Mutating a minibinder against a DUF1488 domain-containing protein

Target, a DUF1488 domain-containing protein from Hyphomicrobiales (possibly a single domain of it): MKLEAIETNYTDVLDGVAFSMGCAGMRVVVIVTNEALVRMGLPMEDARRDPFLKEHLPLWQEIASAKFERGNYENRGSRVRILPRDLALVQFSRAS

Starting binder, 72 residues: MEIYELKVTLLGRKDGELRFETVTVRFPAGSSLEEILEKIAREFRKKGVELNPAYSEAAAMVKEIWEWLQSQ

In silico complex, binder last:
Amino acid sequence: MKLEAIETNYTDVLDGVAFSMGCAGMRVVVIVTNEALVRMGLPMEDARRDPFLKEHLPLWQEIASAKFERGNYENRGSRVRILPRDLALVQFSRAS
Amino acid sequence: MEIYELKVTLLGRKDGELRFETVTVRFPAGSSLEEILEKIAREFRKKGVELNPAYSEAAAMVKEIWEWLQSQ
């Protein structure tokens, strides 16, 4: 199953910055964790944080979708966390 | 001979700014993991991207794909 992009805003939460995606009509919360933000040098209240998150929303969505498809989620599929180890994306294809 | 393609996006520093940068590498079936990782590192260097600990995460993902390819 794949996550779908839906209209969403970023919201500060205790463990990071959250936005929403959808799956089969259900809301799935995606959290860019504090640990990931610190790894990026963008802790809470850094003025560069919010513009950076906005600029890369599609990338966060791709990372979350890949984790979701692999069953790498929490709370029975209603939450996906983006961790420091997720700051990379690798896509494989046959070159033809 | 079969040719495979990897598109690798990682967080790196370029010109002092933190950016997500993407490279594409191609390799024939039968390439070693080390050859593939070397190609990726070289492509990022060509773009002027300073690699950091995020590269190790990308390398782990590439290793998983490479292992899957060996099992086909």

The site centered on a target strand running from Ala88 to Arg94. The binder's first strand paired with it through backbone hydrogen bonds, while the binder's second helix covered target Val90 and Phe92. Nearby, binder Leu11, Leu18 and Phe20 met a largely hydrophobic patch that included target Met40, Phe52, Leu59, Trp60 and Leu87. Binder Pro53 and Glu57 lay against target Arg39.

All structures here were modeled, and every verdict on binding is a prediction drawn from those models, not a measurement. Each variant was built on the current lead, initially the starting binder, and compared with it.

The first variant, p.Glu5Pro/p.Glu57Gln/p.Glu64Phe, was computed to be unfavorable. It gave no reliable binding mode, so only the old contacts offered clues. Binder Glu5 had paired with the backbone of target Ser93, and proline, lacking an amide hydrogen, fits poorly into a paired strand. Gln57 also gave up the charge behind a salt bridge to target Arg39, while position 64 had no stable contact to lose. Proline was a reasonable suspect, but the three effects could not be separated.

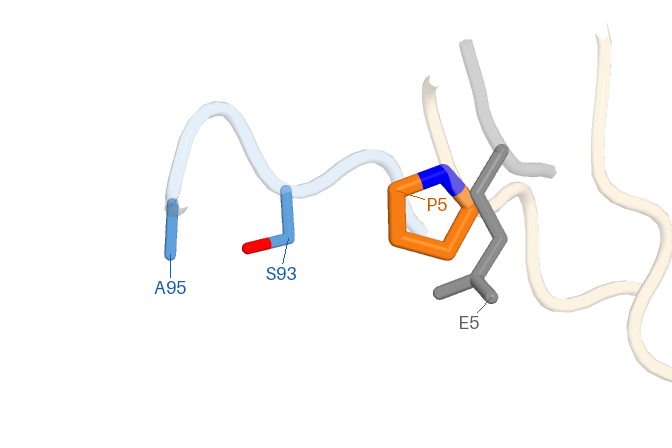
Binder p.Glu5Pro near target Ser93 and Ala95, with the old side chain gray, the new one orange and target residues blue. Here and below, any dashes link polar atoms that lie close in one sampled model; only those that persist from model to model count as bonds in the text.

With p.Glu2Ser, the calculation was essentially unchanged. Binder Glu2, in the N-terminal loop, had rested against target Arg94 and formed a salt bridge with it; serine made a hydrogen bond instead. Binder Ile3 gained a backbone bond to target Ser96, while a few contacts elsewhere dropped out, including Trp68 against target Phe92. The salt bridge appeared replaceable, and the lead stayed as it was.

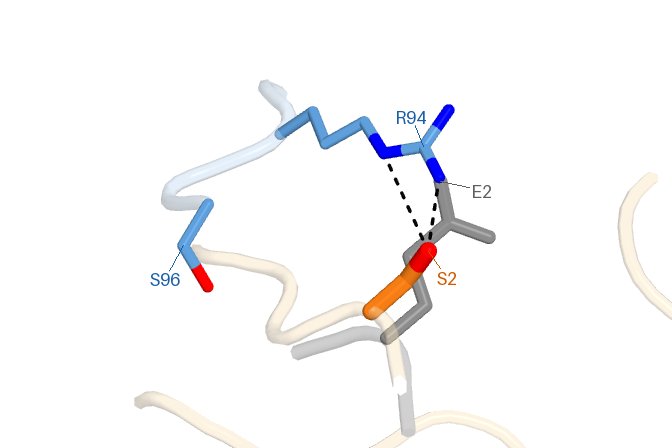
Binder p.Glu2Ser beside target Arg94 and Ser96.

The combination p.Phe20Leu/p.Pro53Glu/p.Tyr55Phe made no appreciable predicted difference and was not kept. On the binder's second strand, Phe20 had reached target Phe52, His56, Leu59 and Trp60. The smaller leucine retained Leu59 and picked up Glu62, and binder Leu11 now reached Leu59 too. Glu53 lay against target Arg39 as proline had, without forming a salt bridge, and position 55 stayed out of the interface. In this setting, the aromatic ring at position 20 seemed dispensable.

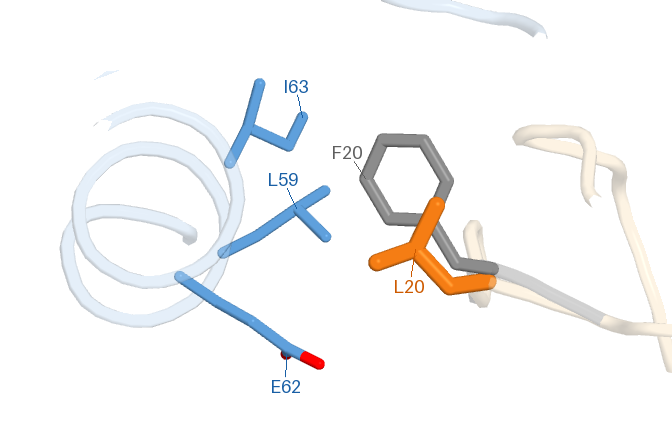
Binder p.Phe20Leu with target Leu59, Glu62 and Ile63, the old binder superimposed on the new pose.

A large predicted loss followed from p.Leu6Glu/p.Leu11Asp, and the model could not place the binder with confidence. Both leucines belonged to the binder's first strand, Leu6 touching target Phe92 and Leu11 touching Met40 and Leu87. Carboxylates are costly to strip of water and gain little from such nonpolar neighbors, so either mutation, or both, could have been responsible.

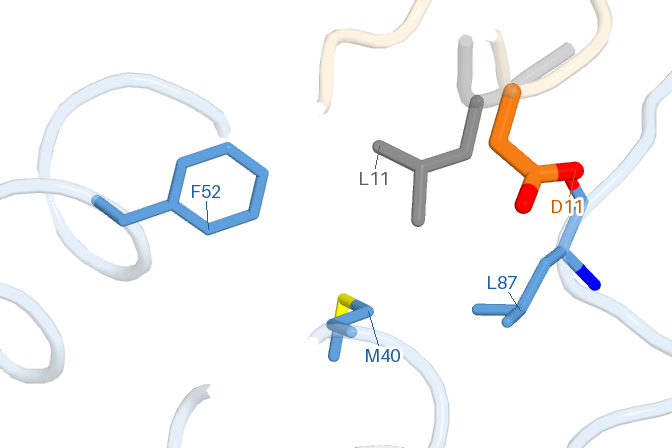
Binder p.Leu11Asp with target Met40, Phe52 and Leu87, the variant superimposed on the earlier design's pose.

The calculation disfavored p.Leu11Met/p.Phe20Leu/p.Ala58Leu, which also lacked a dependable pose. All three positions remained hydrophobic, so shape may have mattered. Binder Ala58, on the second helix, had only grazed target Ala88 and Val90, and there may have been no room for leucine. Flexible methionine might also have fitted against target Met40 and Leu87 less well than Leu11. Leu20 had been tolerated earlier, though with different partners.

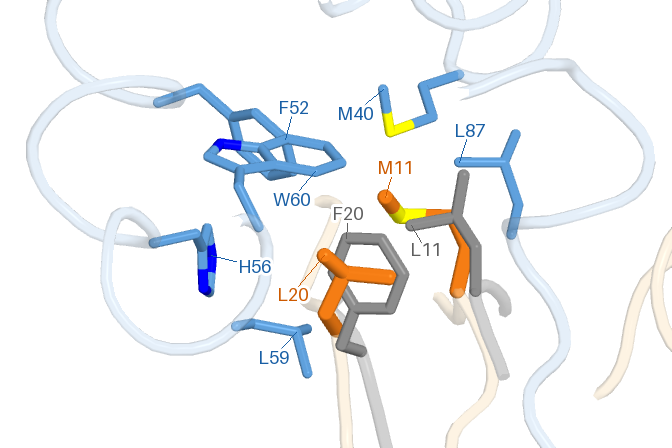
Binder p.Phe20Leu and p.Leu11Met among target Met40, Phe52, His56, Leu59, Trp60 and Leu87.

The single mutation p.Pro53Gly produced a large predicted gain and became the current lead. Proline, on the binder's second helix, had pressed against target Arg39, whereas glycine hardly contacted it. The hydrophobic patch rearranged as well: binder Leu11 gained target Leu59 and Leu18 gained His56, while Phe20 left Phe52, His56 and Trp60. Binder Ile3 added a hydrogen bond to target Ser96.

The contacts alone did not explain the size of the gain. One inference was that removing the side chain and freeing the backbone let the binder settle differently. That would fit with glutamate, which still has a sizable side chain, bringing no gain here in its earlier combination.

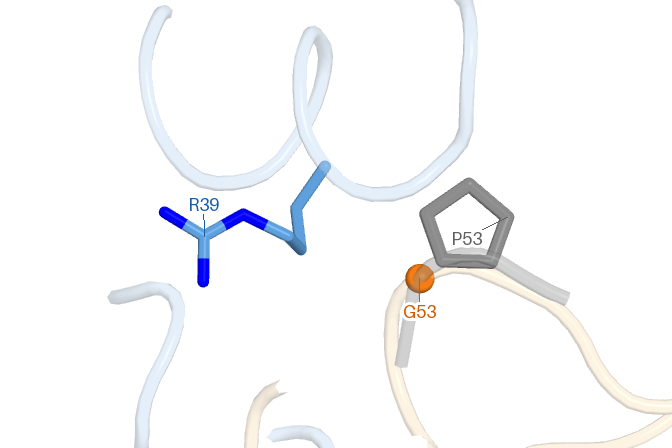
Binder p.Pro53Gly next to target Arg39, the old binder superimposed on the new pose.

Next came p.Glu5Gln/p.Leu10Ile/p.Glu57Val, which was computed to be favorable and took over as lead, with Gly53 retained. Binder Val57 gave up the salt bridge to target Arg39 but stayed against Arg39 and Pro84 and added Ala88. Gln5 preserved the backbone pairing with target Ser93, and Ile10 only skimmed Leu87 and Ala88, where leucine had sat firmly on Ala88. Binder Leu11 extended to target Trp60, and Ile3 lost its bond to Ser96.

A compact nonpolar residue at position 57 plausibly suited the proline and alanine facing it, although no mutation could be credited alone. The salt bridge was evidently not essential in this background.

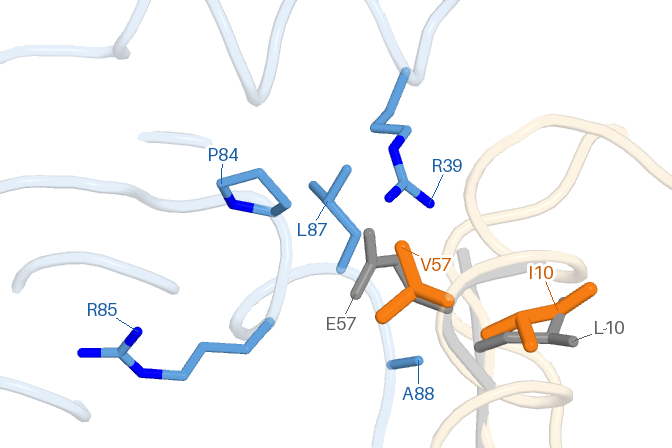
Binder p.Glu57Val and p.Leu10Ile with target Arg39, Pro84, Arg85, Leu87 and Ala88.

The prediction for p.Gln5Met was about level with the lead, which kept its glutamine. Methionine made the same backbone hydrogen bond to target Ser93 and added nothing, suggesting that this binder position contributed mainly through its main chain.

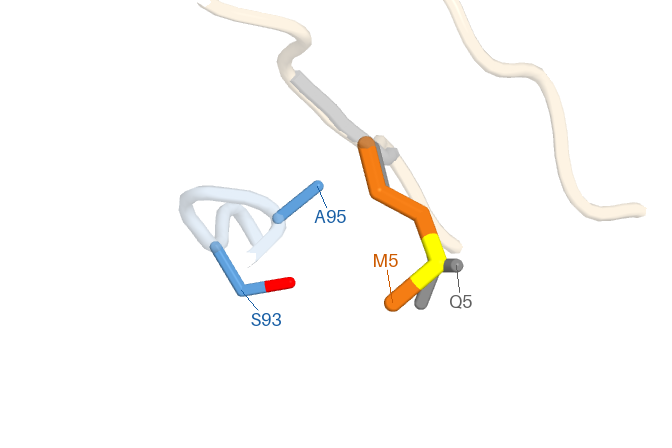
Binder p.Gln5Met near target Ser93 and Ala95.

The variant p.Tyr4Trp/p.Leu11Gln/p.Leu18Val was strongly disfavored by the calculation. Binder Trp4 held on to target Phe92 but lost Arg94. Gln11 kept its backbone bond to target Leu87 and still touched Met40 and Leu59, but traded side-chain contact with Trp60 and Leu87 for Ile63. The shorter Val18 no longer reached target Met40 or Phe52, lying against Glu55, His56 and Leu59 instead.

A new salt bridge from binder Arg13 to target Glu55 did not make up the difference. The likely problem was a polar amide and a shortened side chain together in the hydrophobic patch, though Trp4 may have contributed.

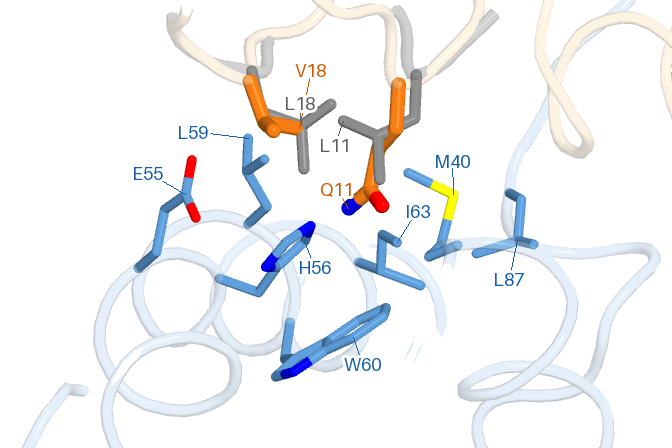
Binder p.Leu11Gln and p.Leu18Val among target Met40, Glu55, His56, Leu59, Trp60, Ile63 and Leu87.

For p.Leu18Tyr/p.Met61Val/p.Ile65Val, the result was a predicted loss. Binder Tyr18 kept target Met40, Phe52 and His56 but lost Leu59, and neighboring Phe20 came away from Leu59 and Leu87. On the second helix, Val61 retained target Val90 without methionine's reach to Arg85 and Ala88, while Val65 retained Phe92 but not Val90. Binder Lys7 gained contact with target Gln91. Thinner coverage of the target strand and a poorer fit in the patch were both plausible causes.

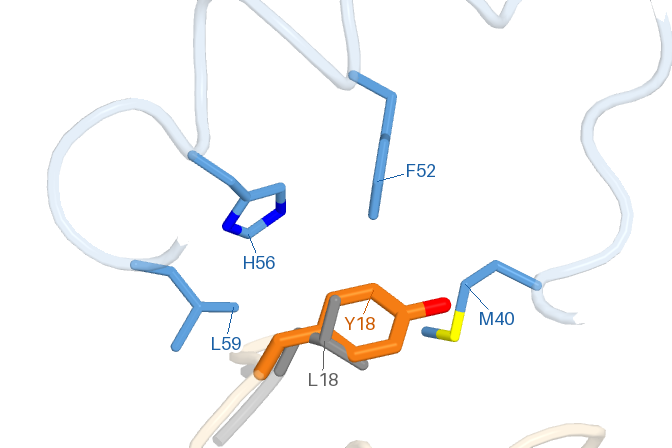
Binder p.Leu18Tyr with target Met40, Phe52, His56 and Leu59.

The pair p.Leu6Met/p.Ala58Met was computed to be unfavorable. Binder Met6 actually added target Val90 to the existing Phe92 contact, while Met58, like alanine, only brushed Ala88 and Val90. Binder Phe20 lost target Leu87. These contacts gave no clear explanation. Both variants that enlarged position 58 had fared worse, hinting at limited space, but each carried other mutations.

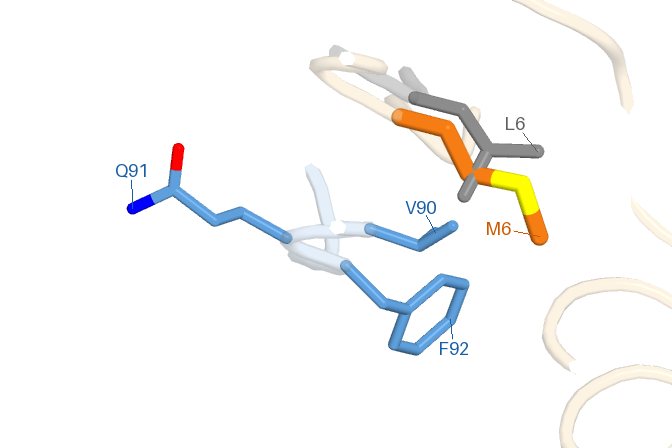
Binder p.Leu6Met beside target Val90, Gln91 and Phe92.

The calculation was indifferent to p.Gln5His, so Gln5 remained. Histidine kept the backbone bond to target Ser93 and added contact with Ala95, without a clear benefit. Glutamine, methionine and histidine thus behaved alike at this binder position, and all three, unlike proline, have a normal backbone amide for strand pairing.

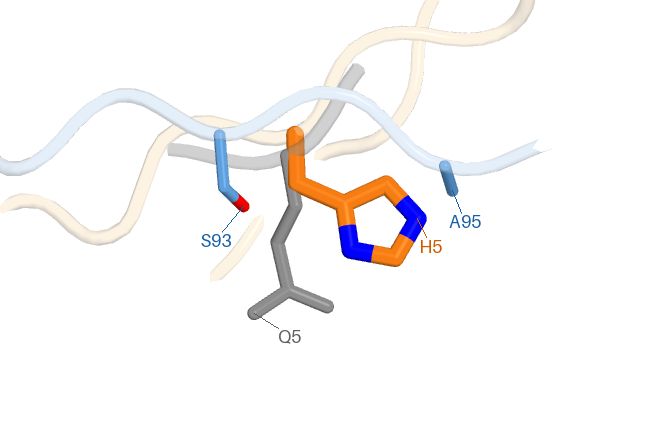
Binder p.Gln5His near target Ser93 and Ala95.

The calculation favored p.Arg19Gly/p.Ser56Asp, and both mutations were carried into the new lead. Binder position 19, on the second strand, had no persistent target contact before or after. Asp56, on the second helix, was only marginally in touch with target Arg39, just as serine had been. Direct contacts therefore did not account for the gain. The pair made the binder more negative, which might have suited nearby Arg39, but no salt bridge appeared and an effect on the binder's own conformation was also possible.

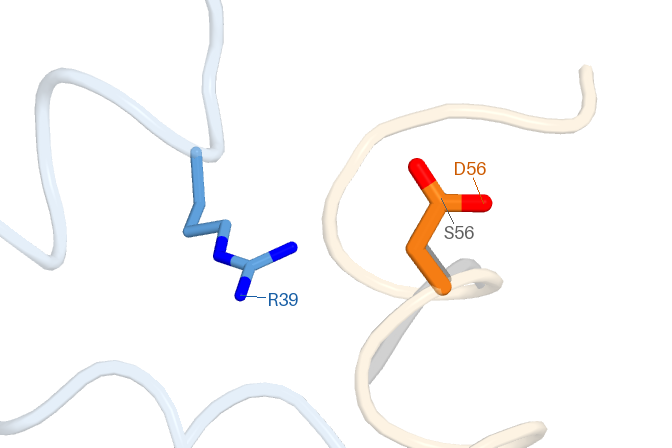
Binder p.Ser56Asp next to target Arg39.

Reversing a charge with p.Arg13Glu gave a predicted loss. Arg13, on the binder's first strand, had made glancing contact with target Phe52; glutamate made no lasting contact, and binder Phe20 lost target Leu87. Repulsion from target Glu55, which Arg13 had reached in an earlier variant, was one possible reason. Extra negative charge was clearly not helpful everywhere.

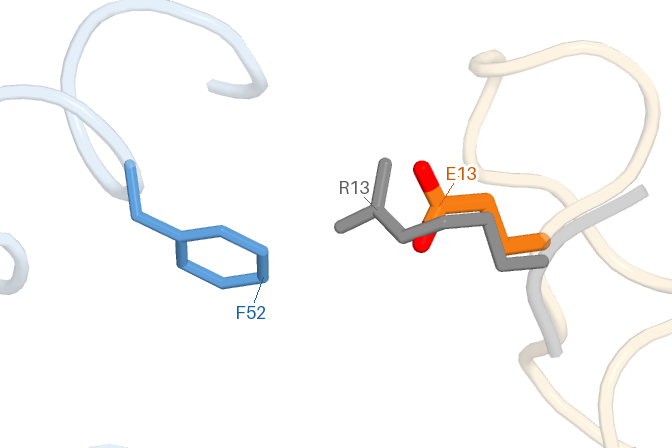
Binder p.Arg13Glu near target Phe52.

Introducing p.Ala60Glu left the prediction about where it was, and the mutation was not adopted. Binder Ala60, on the second helix, had been clear of the target, and glutamate reached out to form a salt bridge with Arg39. However, binder Gly53 lost a backbone hydrogen bond that it made to Arg39 in the lead, and Phe20 lost target Leu87. The new interaction may simply have offset those losses.

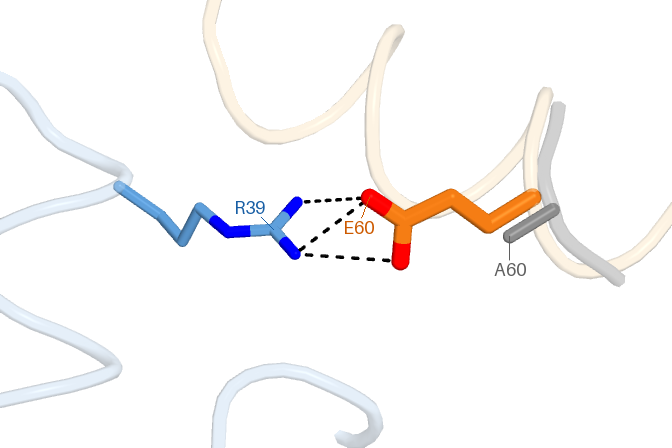
Binder p.Ala60Glu beside target Arg39.

The variant p.Lys46Arg/p.Glu64Arg was disfavored by the calculation. Neither binder position, on the first and second helix respectively, had a stable target contact before or after, so the interface offered no direct explanation. Arg64 made the binder more positive, which might have been unhelpful opposite a site bearing several arginines, or the mutations might have disturbed the binder's own helices.

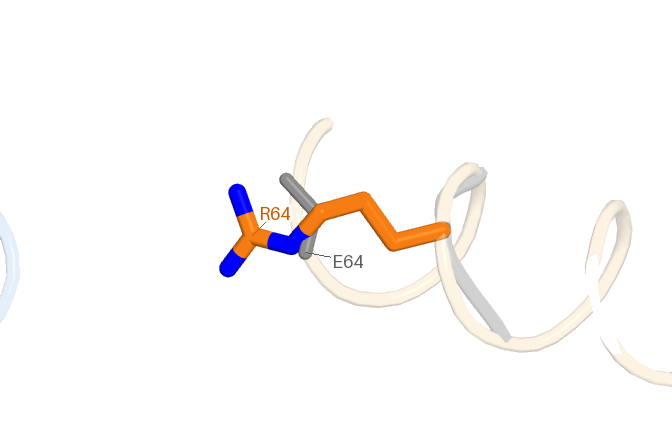
Binder p.Glu64Arg, with no target residue close enough to be drawn.

The best design overall carried p.Glu5Gln/p.Leu10Ile/p.Arg19Gly/p.Pro53Gly/p.Ser56Asp/p.Glu57Val. It showed a large predicted gain over the starting binder and had a confidently modeled interface.

Final binder: MEIYQLKVTILGRKDGELGFETVTVRFPAGSSLEEILEKIAREFRKKGVELNGAYDVAAAMVKEIWEWLQSQ

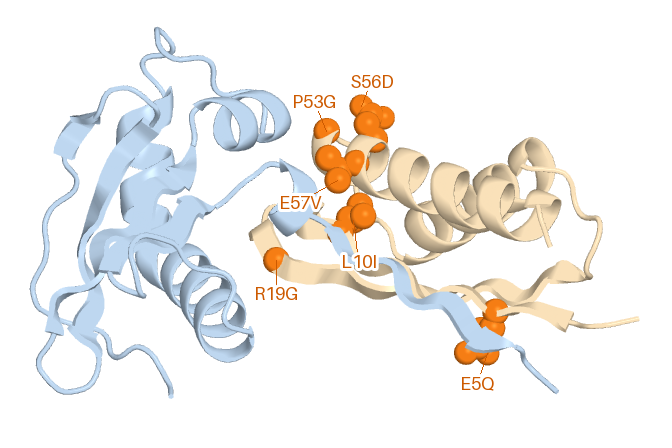
The whole final complex, with the target pale blue, the binder pale orange and side chains that differ from the start shown as orange spheres.

Taken together, the predictions favored a binder that paired with the target strand and covered the nonpolar surfaces beside it. Binder positions 3, 5, 7, 9 and 11 bonded to the backbone of target Ala95, Ser93, Gln91, Leu89 and Leu87, respectively, and position 5 accepted varied side chains. Tyr4, Leu6, Val8, Met61, Val62, Ile65 and Leu69 supplied hydrophobic cover for target Val90 and Phe92. Leucines at 11 and 18, supported by Phe20, filled the patch around target Met40, Leu59 and Leu87. Near target Arg39, the favored arrangement was glycine at 53, the only gain isolated to one mutation, with a compact valine at 57 and aspartate at 56.

The predictions argued against glutamate at 13 and, less firmly because they were tried only in combinations, against proline in the pairing strand, charged or polar residues in the hydrophobic contacts, replacing Leu11 or Leu18, shortening 61 and 65, and enlarging 58. Salt bridges were gained or lost without a matching change in outcome, so backbone pairing and close nonpolar fit looked like the better priorities.